Reading a Nanobody Interface on an Hpt Domain-Containing Protein

The target is an Hpt domain-containing protein from Ruthenibacterium, and the sequence shown may be one domain of it.

Target: MNEPEFFSQLKAVDIDIDTALERFMGNQGLYVRFLLQLPEMLDFEAMRQSLEAQDQEAFYHQIHTLKGTAANLGVSAVSDCAHAILAELRTGGFRNMKKLQELLKEIETESERVVDTIHYCKGA

Starting binder, a nanobody, with residues numbered straight along the chain: QVQLVESGGGLVQAGGSLRLSCAASGRISRVNVVGWFRQAPGKEREFVAAIHWSRDFTYYADSVKGRFTISRDNAKNTVYLQMNSLKPEDTAVYYCAATSLLLIGLLPDDYDYWGQGTQVTVSS

Here is the predicted structure of the unmutated complex.
Amino acid sequence: MNEPEFFSQLKAVDIDIDTALERFMGNQGLYVRFLLQLPEMLDFEAMRQSLEAQDQEAFYHQIHTLKGTAANLGVSAVSDCAHAILAELRTGGFRNMKKLQELLKEIETESERVVDTIHYCKGA
Amino acid sequence: QVQLVESGGGLVQAGGSLRLSCAASGRISRVNVVGWFRQAPGKEREFVAAIHWSRDFTYYADSVKGRFTISRDNAKNTVYLQMNSLKPEDTAVYYCAATSLLLIGLLPDDYDYWGQGTQVTVSS
Repeated sequence: MNEPEFFSQLKAVDIDIDTALERFMGNQGLYVRFLLQLPEMLDFEAMRQSLEAQDQEAFYHQIHTLKGTAANLGVSAVSDCAHAILAELRTGGFRNMKKLQELLKEIETESERVVDTIHYCKGA
Repeated sequence: QVQLVESGGGLVQAGGSLRLSCAASGRISRVNVVGWFRQAPGKEREFVAAIHWSRDFTYYADSVKGRFTISRDNAKNTVYLQMNSLKPEDTAVYYCAATSLLLIGLLPDDYDYWGQGTQVTVSS
């Protein structure tokens, strides 16, 4: 798949390409290279383990890292959900486990949409 | 908290070499990327090179590619910048920077921790 078609597919899943490219100084090739590395960086099993253990230090760090990385790549759906988890942790810790679990599941679902799009584009 | 301390700066003639070191201490398990920026008088801080702490990912600014090599020694918690074929335009304060983000960032605001800087002066 050529780059214009690739970017069109990413916009279809609500990736904010214009904002992301500003952070990569307009270097489209570099942006694509890092975006294609995204599937290797998503370790939801580790995040679930930290959440179930209520390990605030580990879980907060994992979500903060994911939020920042997703924001830099323009994956707003993921970064916004991660932000909501961090806000919940700051105000209530693990008191509302159901909300935290639901937000993490939403992040996983949205991340799967992006990962599937990346894989489709690599195979097309 | 992560502390970064640069060393190895100095005065060198054009065509010469210098090796910068960046020693990291503190909560370094949170660091995923370490990089070098530089700031010449009257200019903005600009990206030079960066390396991922645990993966074989490096990236170089076009202006230094082929002349500079970034490397790491995880046992010493240290990152190195080998600068060869130095030019007067490489004259700047060189800063070590670190981030918890999973990808190499090209902008100063992508980095959470900064060293004090070390002066590199290349005379003609």

Every structure here, and every gain, loss or tie in binding, is a computed estimate and not a laboratory measurement.

Suppose Arg27His/Arg30Lys/Leu101Lys/Leu107Gly were present in the starting binder, which serves as the first reference. Would this binder be predicted to become a poorer binder of the target? Yes, a much poorer one, so the reference stays as it is. In the reference, Arg27 and Arg30, both in the first binding loop (CDR1), form salt bridges with the target's Glu57. Leu101 and Leu107, in the third loop (CDR3), lie against the target's Gly68 and Arg23. The model cannot place the mutated binder reliably, so its new contacts are unknown. A charged lysine replacing a greasy leucine at 101 may contribute, but four mutations arrive together and none can be singled out.

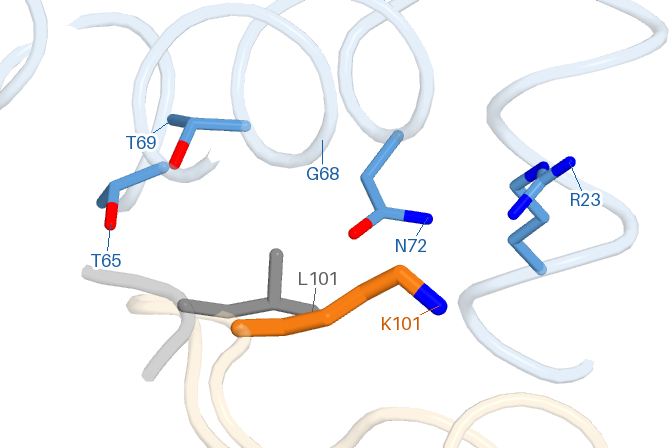
Close-up of the binder's Leu101Lys, old side chain gray and new one orange, with the target's Arg23, Thr65, Gly68, Thr69 and Asn72 in blue. The close-ups each come from a single predicted structure, whose polar contacts are dashed; the description keeps to bonds found in a majority of the models.

Evaluate the effect of Leu101Met/Leu107Ile on the predicted affinity of the binder for the target. Predicted affinity decreases strongly, and the reference is unchanged. Both CDR3 leucines start in nonpolar contact, Leu101 with the target's Gly68 and Leu107 with its Arg23. Methionine and isoleucine are nonpolar too, so the chemistry does not explain so large a drop. The model settles on no dependable placement for the variant, which leaves the cause open.

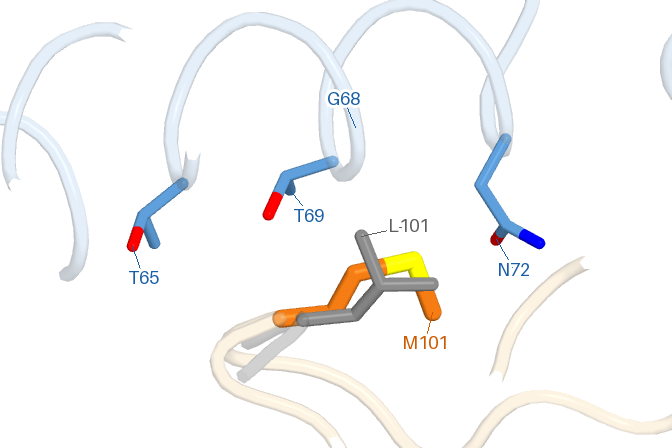
Close-up of the binder's Leu101Met, with the target's Thr65, Gly68, Thr69 and Asn72.

How does the Leu103Phe variant stack up against the reference on predicted binding? Behind it, so leucine stays. Leu103, in CDR3, touches four target residues in the reference: Phe34, Met41, Thr69 and Leu73. With phenylalanine the predicted pose is too uncertain to read contacts from. Phenylalanine is also nonpolar but bulkier, so a likely reason is that the larger ring does not fit well here.

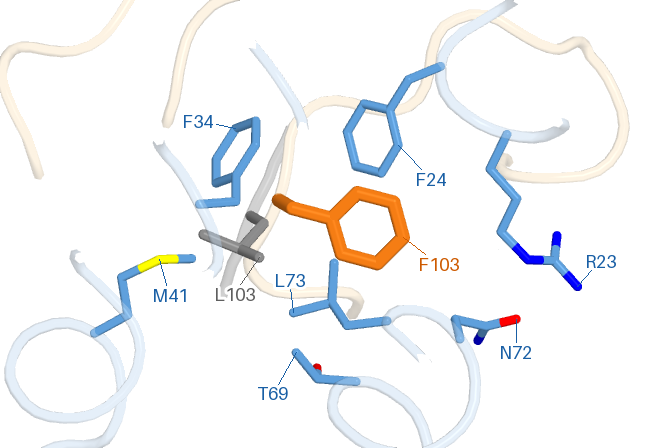
Close-up of the binder's Leu103Phe, with the target's Arg23, Phe24, Phe34, Met41, Thr69, Asn72 and Leu73.

Suppose Asn32Asp/Thr58Trp/Tyr59Val/Leu106Ile were present. Would this binder be expected to become a poorer binder of the target? Yes, far poorer, and the reference stands. Asn32 (CDR1) and Thr58 (CDR2, the second loop) only graze the target's Thr65 and Arg33. Tyr59 (CDR2) does more, hydrogen bonding to the target's Asn27 and resting on its Leu30, while Leu106 (CDR3) sits against the target's Phe24. No trustworthy pose emerges for the variant. Valine's side chain cannot hydrogen bond as tyrosine's can, which may account for part of the loss, though the four mutations are not separated.

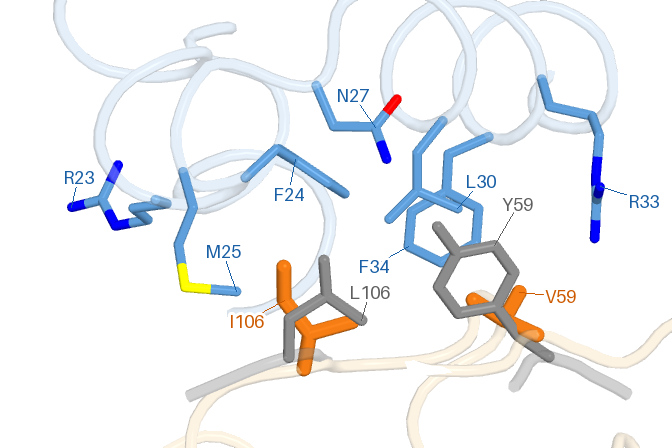
Close-up of the binder's Leu106Ile and Tyr59Val, with the target's Arg23, Phe24, Met25, Asn27, Leu30, Arg33 and Phe34.

Evaluate the effect of Leu103Val on the modelled affinity of the binder for the target. Modelled affinity increases, and the variant becomes the new reference, with Val103 carried forward. Leucine touches the target's Phe34, Met41, Thr69 and Leu73; valine keeps only Phe34 and Leu73. A count of neighbors would therefore suggest the opposite result. Valine is smaller and still nonpolar, so it may simply fit this spot more comfortably.

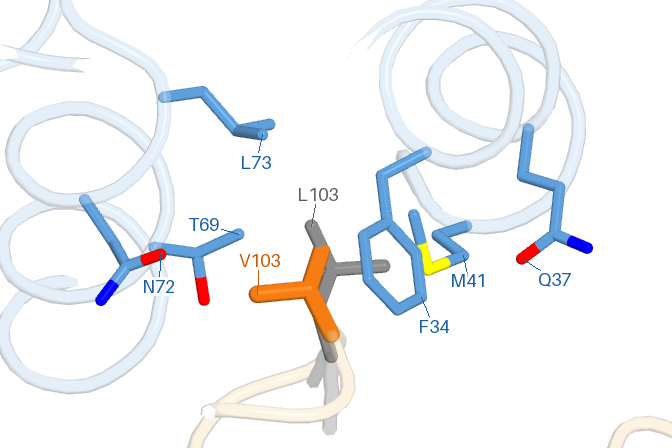
Close-up of the binder's Leu103Val, with the target's Phe34, Gln37, Met41, Thr69, Asn72 and Leu73.

How does the Phe57Met/Gly105Ala variant stack up against the reference on predicted binding? Roughly level, so neither mutation is carried forward. Phe57, in CDR2, lies on the target's Arg33, Phe34 and Gln37; methionine keeps the first two and gives up Gln37. Gly105, in CDR3, has no lasting contact, and alanine there just grazes the target's Asn72. Elsewhere, the binder's Tyr59 now packs against the target's Asn27, and its Ser100 hydrogen bonds to Thr65. One reading is that methionine, also large and nonpolar, stands in adequately for phenylalanine, but the two mutations could also offset each other.

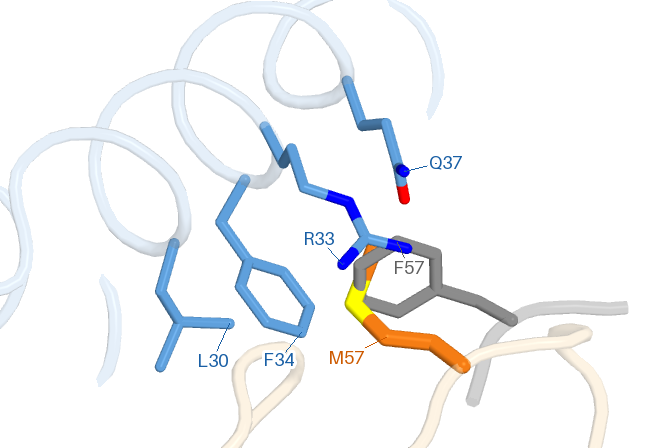
Close-up of the binder's Phe57Met, with the target's Leu30, Arg33, Phe34 and Gln37.

Suppose Arg30Ile/Thr58Ser/Ser100Asp/Leu107Arg were present. Would this binder be predicted to become a poorer binder of the target? No, a better one, and all four mutations enter the new reference. Ile30 loses the salt bridge to the target's Glu57 but still packs on His61. Residue 58 has no steady contact before or after. Ser100 only brushes His61 and Thr65, whereas Asp100 packs on both and hydrogen bonds to His64 and Thr65. Arg107 keeps its contact with the target's Arg23 but loses Met25, while Val103 gains Phe24. The new hydrogen bonds of Asp100 are a plausible source of the gain, though the trial does not isolate them.

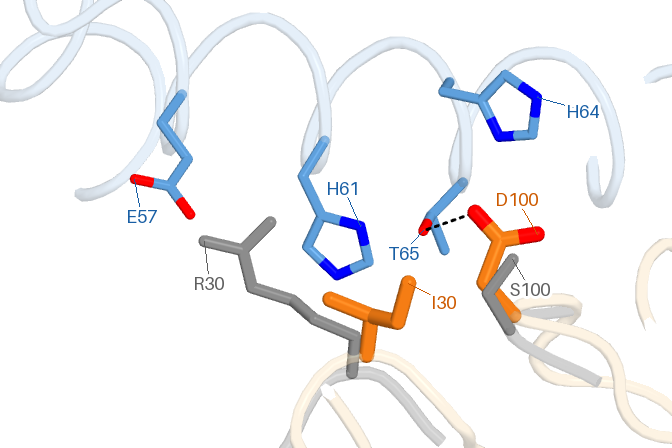
Close-up of the binder's Ser100Asp and Arg30Ile, with the target's Glu57, His61, His64 and Thr65.

Evaluate the effect of Val103Leu on the predicted affinity of the binder for the target. Predicted affinity decreases, so valine remains in the reference. Val103 packs on the target's Phe24, Phe34, Asn72 and Leu73. Leucine gives up Phe24 and Asn72 and takes up Met41 and Thr69 instead. Both residues are nonpolar, so the larger size of leucine is the likelier reason, as this mutation is tested alone.

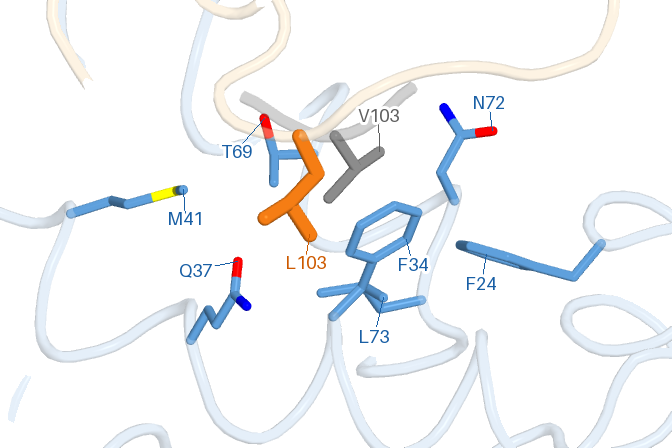
Close-up of the binder's Val103Leu, with the target's Phe24, Phe34, Gln37, Met41, Thr69, Asn72 and Leu73.

How does the Arg27Tyr/Phe57Glu/Val103Tyr/Ile104Thr variant stack up against the reference on expected binding? Far behind it, and the reference is kept. Arg27 pairs its charge with the target's Glu57. Phe57 covers the target's Leu30, Arg33 and Phe34, Val103 packs on Phe24, Phe34, Asn72 and Leu73, and Ile104 touches Phe34. The mutated complex has no reliable modelled arrangement. Tyrosine at 27 cannot supply arginine's positive charge opposite Glu57, one probable cost among four untested separately.

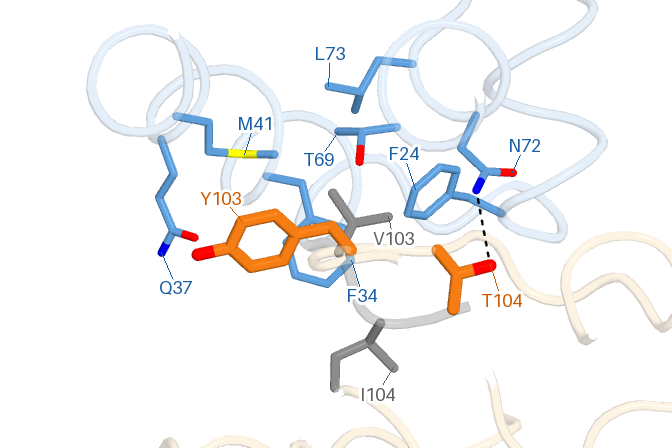
Close-up of the binder's Val103Tyr and Ile104Thr, with the target's Phe24, Phe34, Gln37, Met41, Thr69, Asn72 and Leu73.

Suppose Ile28Thr/Leu101Ile were present. Would this binder be predicted to become a poorer binder of the target? No, about as good as before, so the reference does not change. Residue 28, in CDR1, has no steady contact with either side chain. At 101, isoleucine keeps leucine's contact with the target's Gly68 and adds Thr69. Leucine and isoleucine are similar in size and both nonpolar, which fits a neutral result.

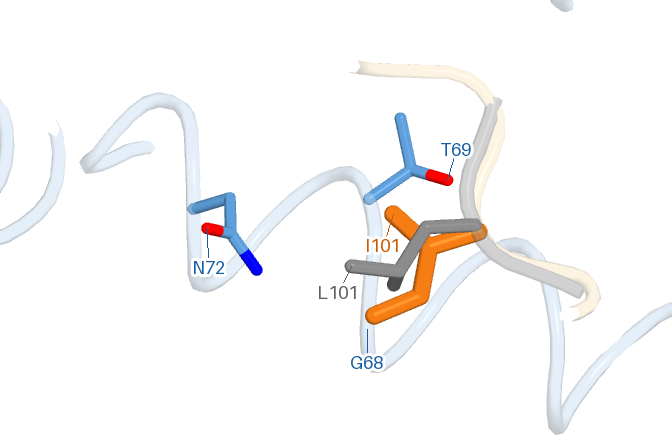
Close-up of the binder's Leu101Ile, with the target's Gly68, Thr69 and Asn72.

Evaluate the effect of Arg27Asn/Val103Met/Ile104Leu/Asp110Asn on the computed affinity of the binder for the target. Computed affinity decreases strongly, and the reference holds. Asn27 scarcely meets the target's Glu57, where Arg27 packs and forms a salt bridge. Met103 keeps Phe24, Phe34 and Asn72 but loses Leu73. Leu104 still rests on Phe34, and Asn110, in CDR3, keeps the hydrogen bond to the target's Asn72. The lost charge pairing at 27 is the clearest change and may be a main cost, but the mutations come as a group.

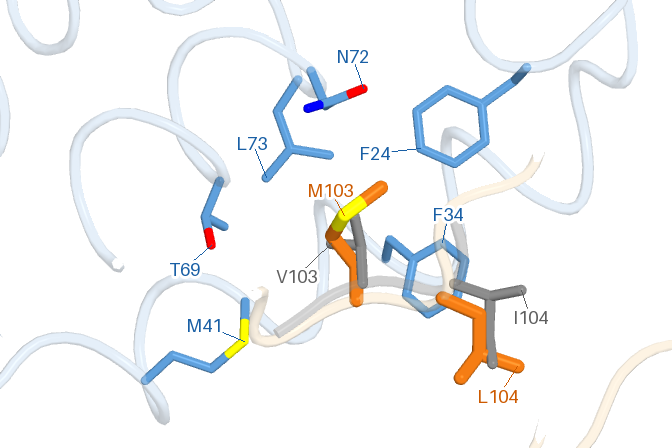
Close-up of the binder's Val103Met and Ile104Leu, with the target's Phe24, Phe34, Met41, Thr69, Asn72 and Leu73.

How does the Leu101Ile/Gly105Ala variant stack up against the reference on predicted binding? Ahead of it, so both mutations are carried into a new reference. Ile101 packs on the target's Gly68 just as Leu101 does. Ala105 lightly touches the target's Asn72, where glycine has no steady contact, and Leu106 loses its contact with Leu30. These small shifts do not explain the gain, and the pair cannot be split.

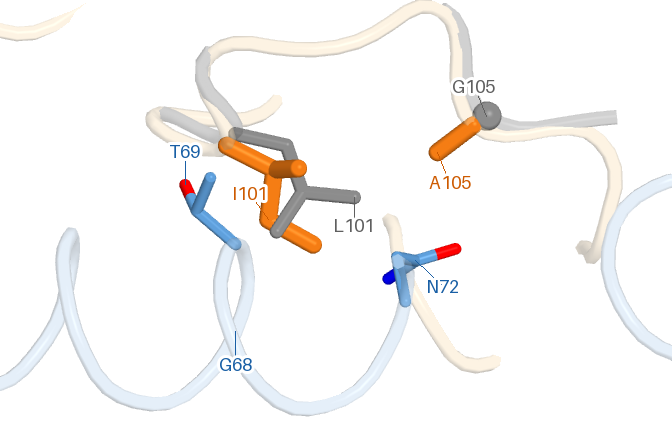
Close-up of the binder's Leu101Ile and Gly105Ala, with the target's Gly68, Thr69 and Asn72.

Suppose Phe57Leu/Tyr59Ile/Ile104Tyr/Leu106Phe were present. Would this binder be expected to become a poorer binder of the target? Yes, a much poorer one, and the reference is retained. Leu57 keeps the target's Arg33 but loses Leu30 and Phe34. Ile59 still packs on Leu30 but no longer hydrogen bonds to Asn27. Tyr104 and Phe106 keep their old contacts and both add Leu30. Asp110 gains a hydrogen bond to Asn72, while Val103 lets go of that residue. Isoleucine's nonpolar side chain cannot replace tyrosine's hydrogen bond, a likely part of the cost, with the share of each mutation unknown.

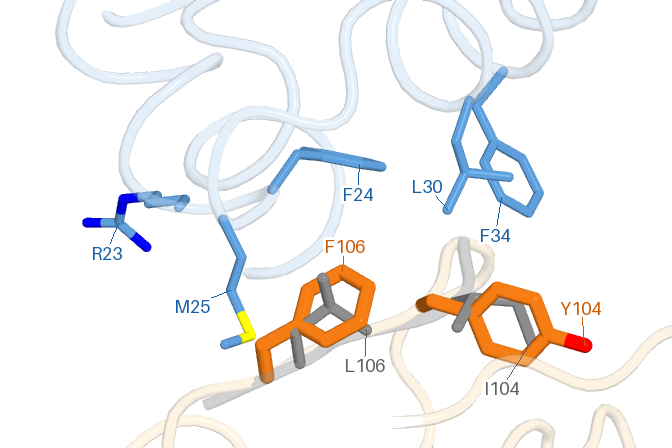
Close-up of the binder's Leu106Phe and Ile104Tyr, with the target's Arg23, Phe24, Met25, Leu30 and Phe34.

Evaluate the effect of Asp100Gln/Ile101Tyr/Leu102Ile/Arg107Trp on the predicted affinity of the binder for the target. Predicted affinity falls sharply, so nothing is carried forward. Asp100 packs on the target's His61 and Thr65, and hydrogen bonds to His64, Thr65 and the backbone of Thr65. Ile101 covers Gly68. Leu102 packs on Met41 and Thr65, and its own backbone hydrogen bonds to Thr69. Arg107 packs on Arg23 despite the like charge. The variant's pose is too unsure to show what replaces all this. Glutamine lacks aspartate's negative charge, which may hurt, but four neighboring changes are entangled.

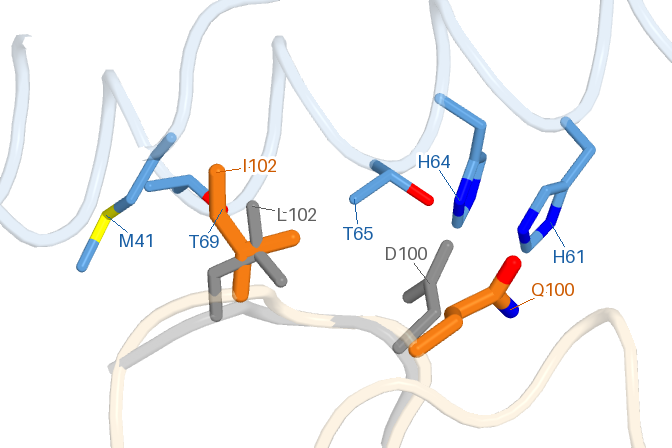
Close-up of the binder's Leu102Ile and Asp100Gln, with the target's Met41, His61, His64, Thr65 and Thr69.

How does the Asp100Asn/Asp110Ser variant stack up against the reference on modelled binding? Behind it, and both aspartates stay. Asn100 keeps its packing and its hydrogen bonds to the target's His64 and Thr65, but loses the one to Thr65's backbone. Ser110 trades a salt bridge with Arg23 for hydrogen bonds to Arg23 and Asn72. Asp109 picks up a salt bridge with Arg23, Ile101 gains Thr69 and Leu106 gains Leu30, while Val103 loses Asn72. Each mutation removes a negative charge, which probably outweighs the gains.

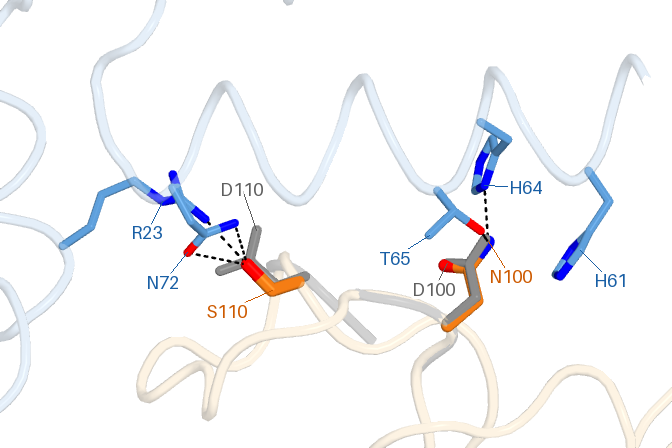
Close-up of the binder's Asp100Asn and Asp110Ser, with the target's Arg23, His61, His64, Thr65 and Asn72.

Suppose Phe57Leu/Asp110Arg were present. Would this binder be predicted to become a poorer binder of the target? Yes, a far poorer one, so the reference is unchanged. Leu57 merely skims the target's Gln37, losing Leu30, Arg33 and Phe34. Arg110 packs on the target's Arg23 where Asp110 forms a salt bridge, and Val103 loses Asn72 and Leu73. Swapping attraction for repulsion between like charges at 110 is a probable cause, alongside the weaker cover at 57.

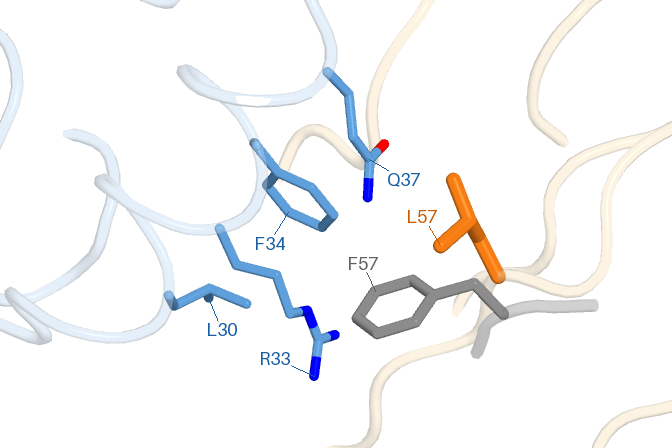
Close-up of the binder's Phe57Leu, with the target's Leu30, Arg33, Phe34 and Gln37.

The overall best is therefore the reference set by Leu101Ile/Gly105Ala. Relative to the starting binder it carries Arg30Ile, Thr58Ser, Ser100Asp, Leu101Ile, Leu103Val, Gly105Ala and Leu107Arg, and it is predicted to bind far better.

Best design: QVQLVESGGGLVQAGGSLRLSCAASGRISIVNVVGWFRQAPGKEREFVAAIHWSRDFSYYADSVKGRFTISRDNAKNTVYLQMNSLKPEDTAVYYCAATDILVIALRPDDYDYWGQGTQVTVSS

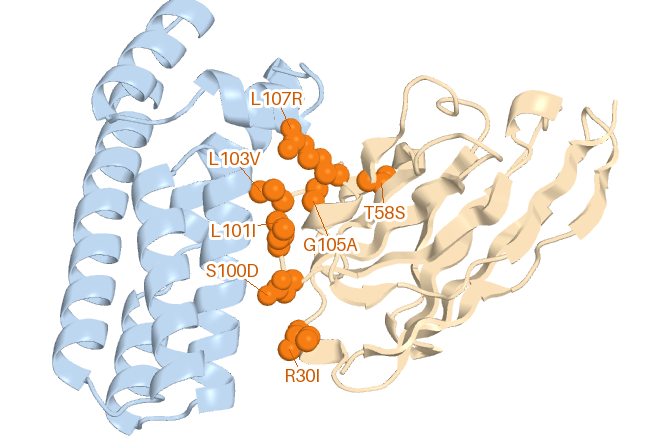
The whole final complex, target pale blue and binder pale orange, with the side chains that differ from the start as orange spheres.

What, then, does this target want from a binder? The predictions favor a small nonpolar residue at 103, against the target's Phe24, Phe34 and Leu73. This is the best-supported lesson: valine beats leucine in both directions, and phenylalanine alone also loses. Around it, they favor keeping Ile104 on Phe34, Leu102 on Met41 and Thr65, and Leu106 on Phe24, although replacements there are tried only in groups. At 101, isoleucine is tolerated or better; lysine, methionine and tyrosine appear only in losing groups.

Charge matters at the edges. The predictions favor a positive Arg27 facing the target's Glu57, and negative residues at 100, near His61, His64 and Thr65, and at 110, facing Arg23. Avoid a positive charge at 110 in particular. Position 107 is less clear: arginine belongs to a winning group despite lying near Arg23, while glycine, isoleucine and tryptophan belong to losing ones.

In CDR2, the predictions favor a broad nonpolar side chain at 57, where phenylalanine serves well, methionine may do, and leucine and glutamate sit in losing groups. They also favor Tyr59, which combines packing on Leu30 with a hydrogen bond to Asn27. At 30, isoleucine on His61 is acceptable within a winning group, so a salt bridge there seems dispensable.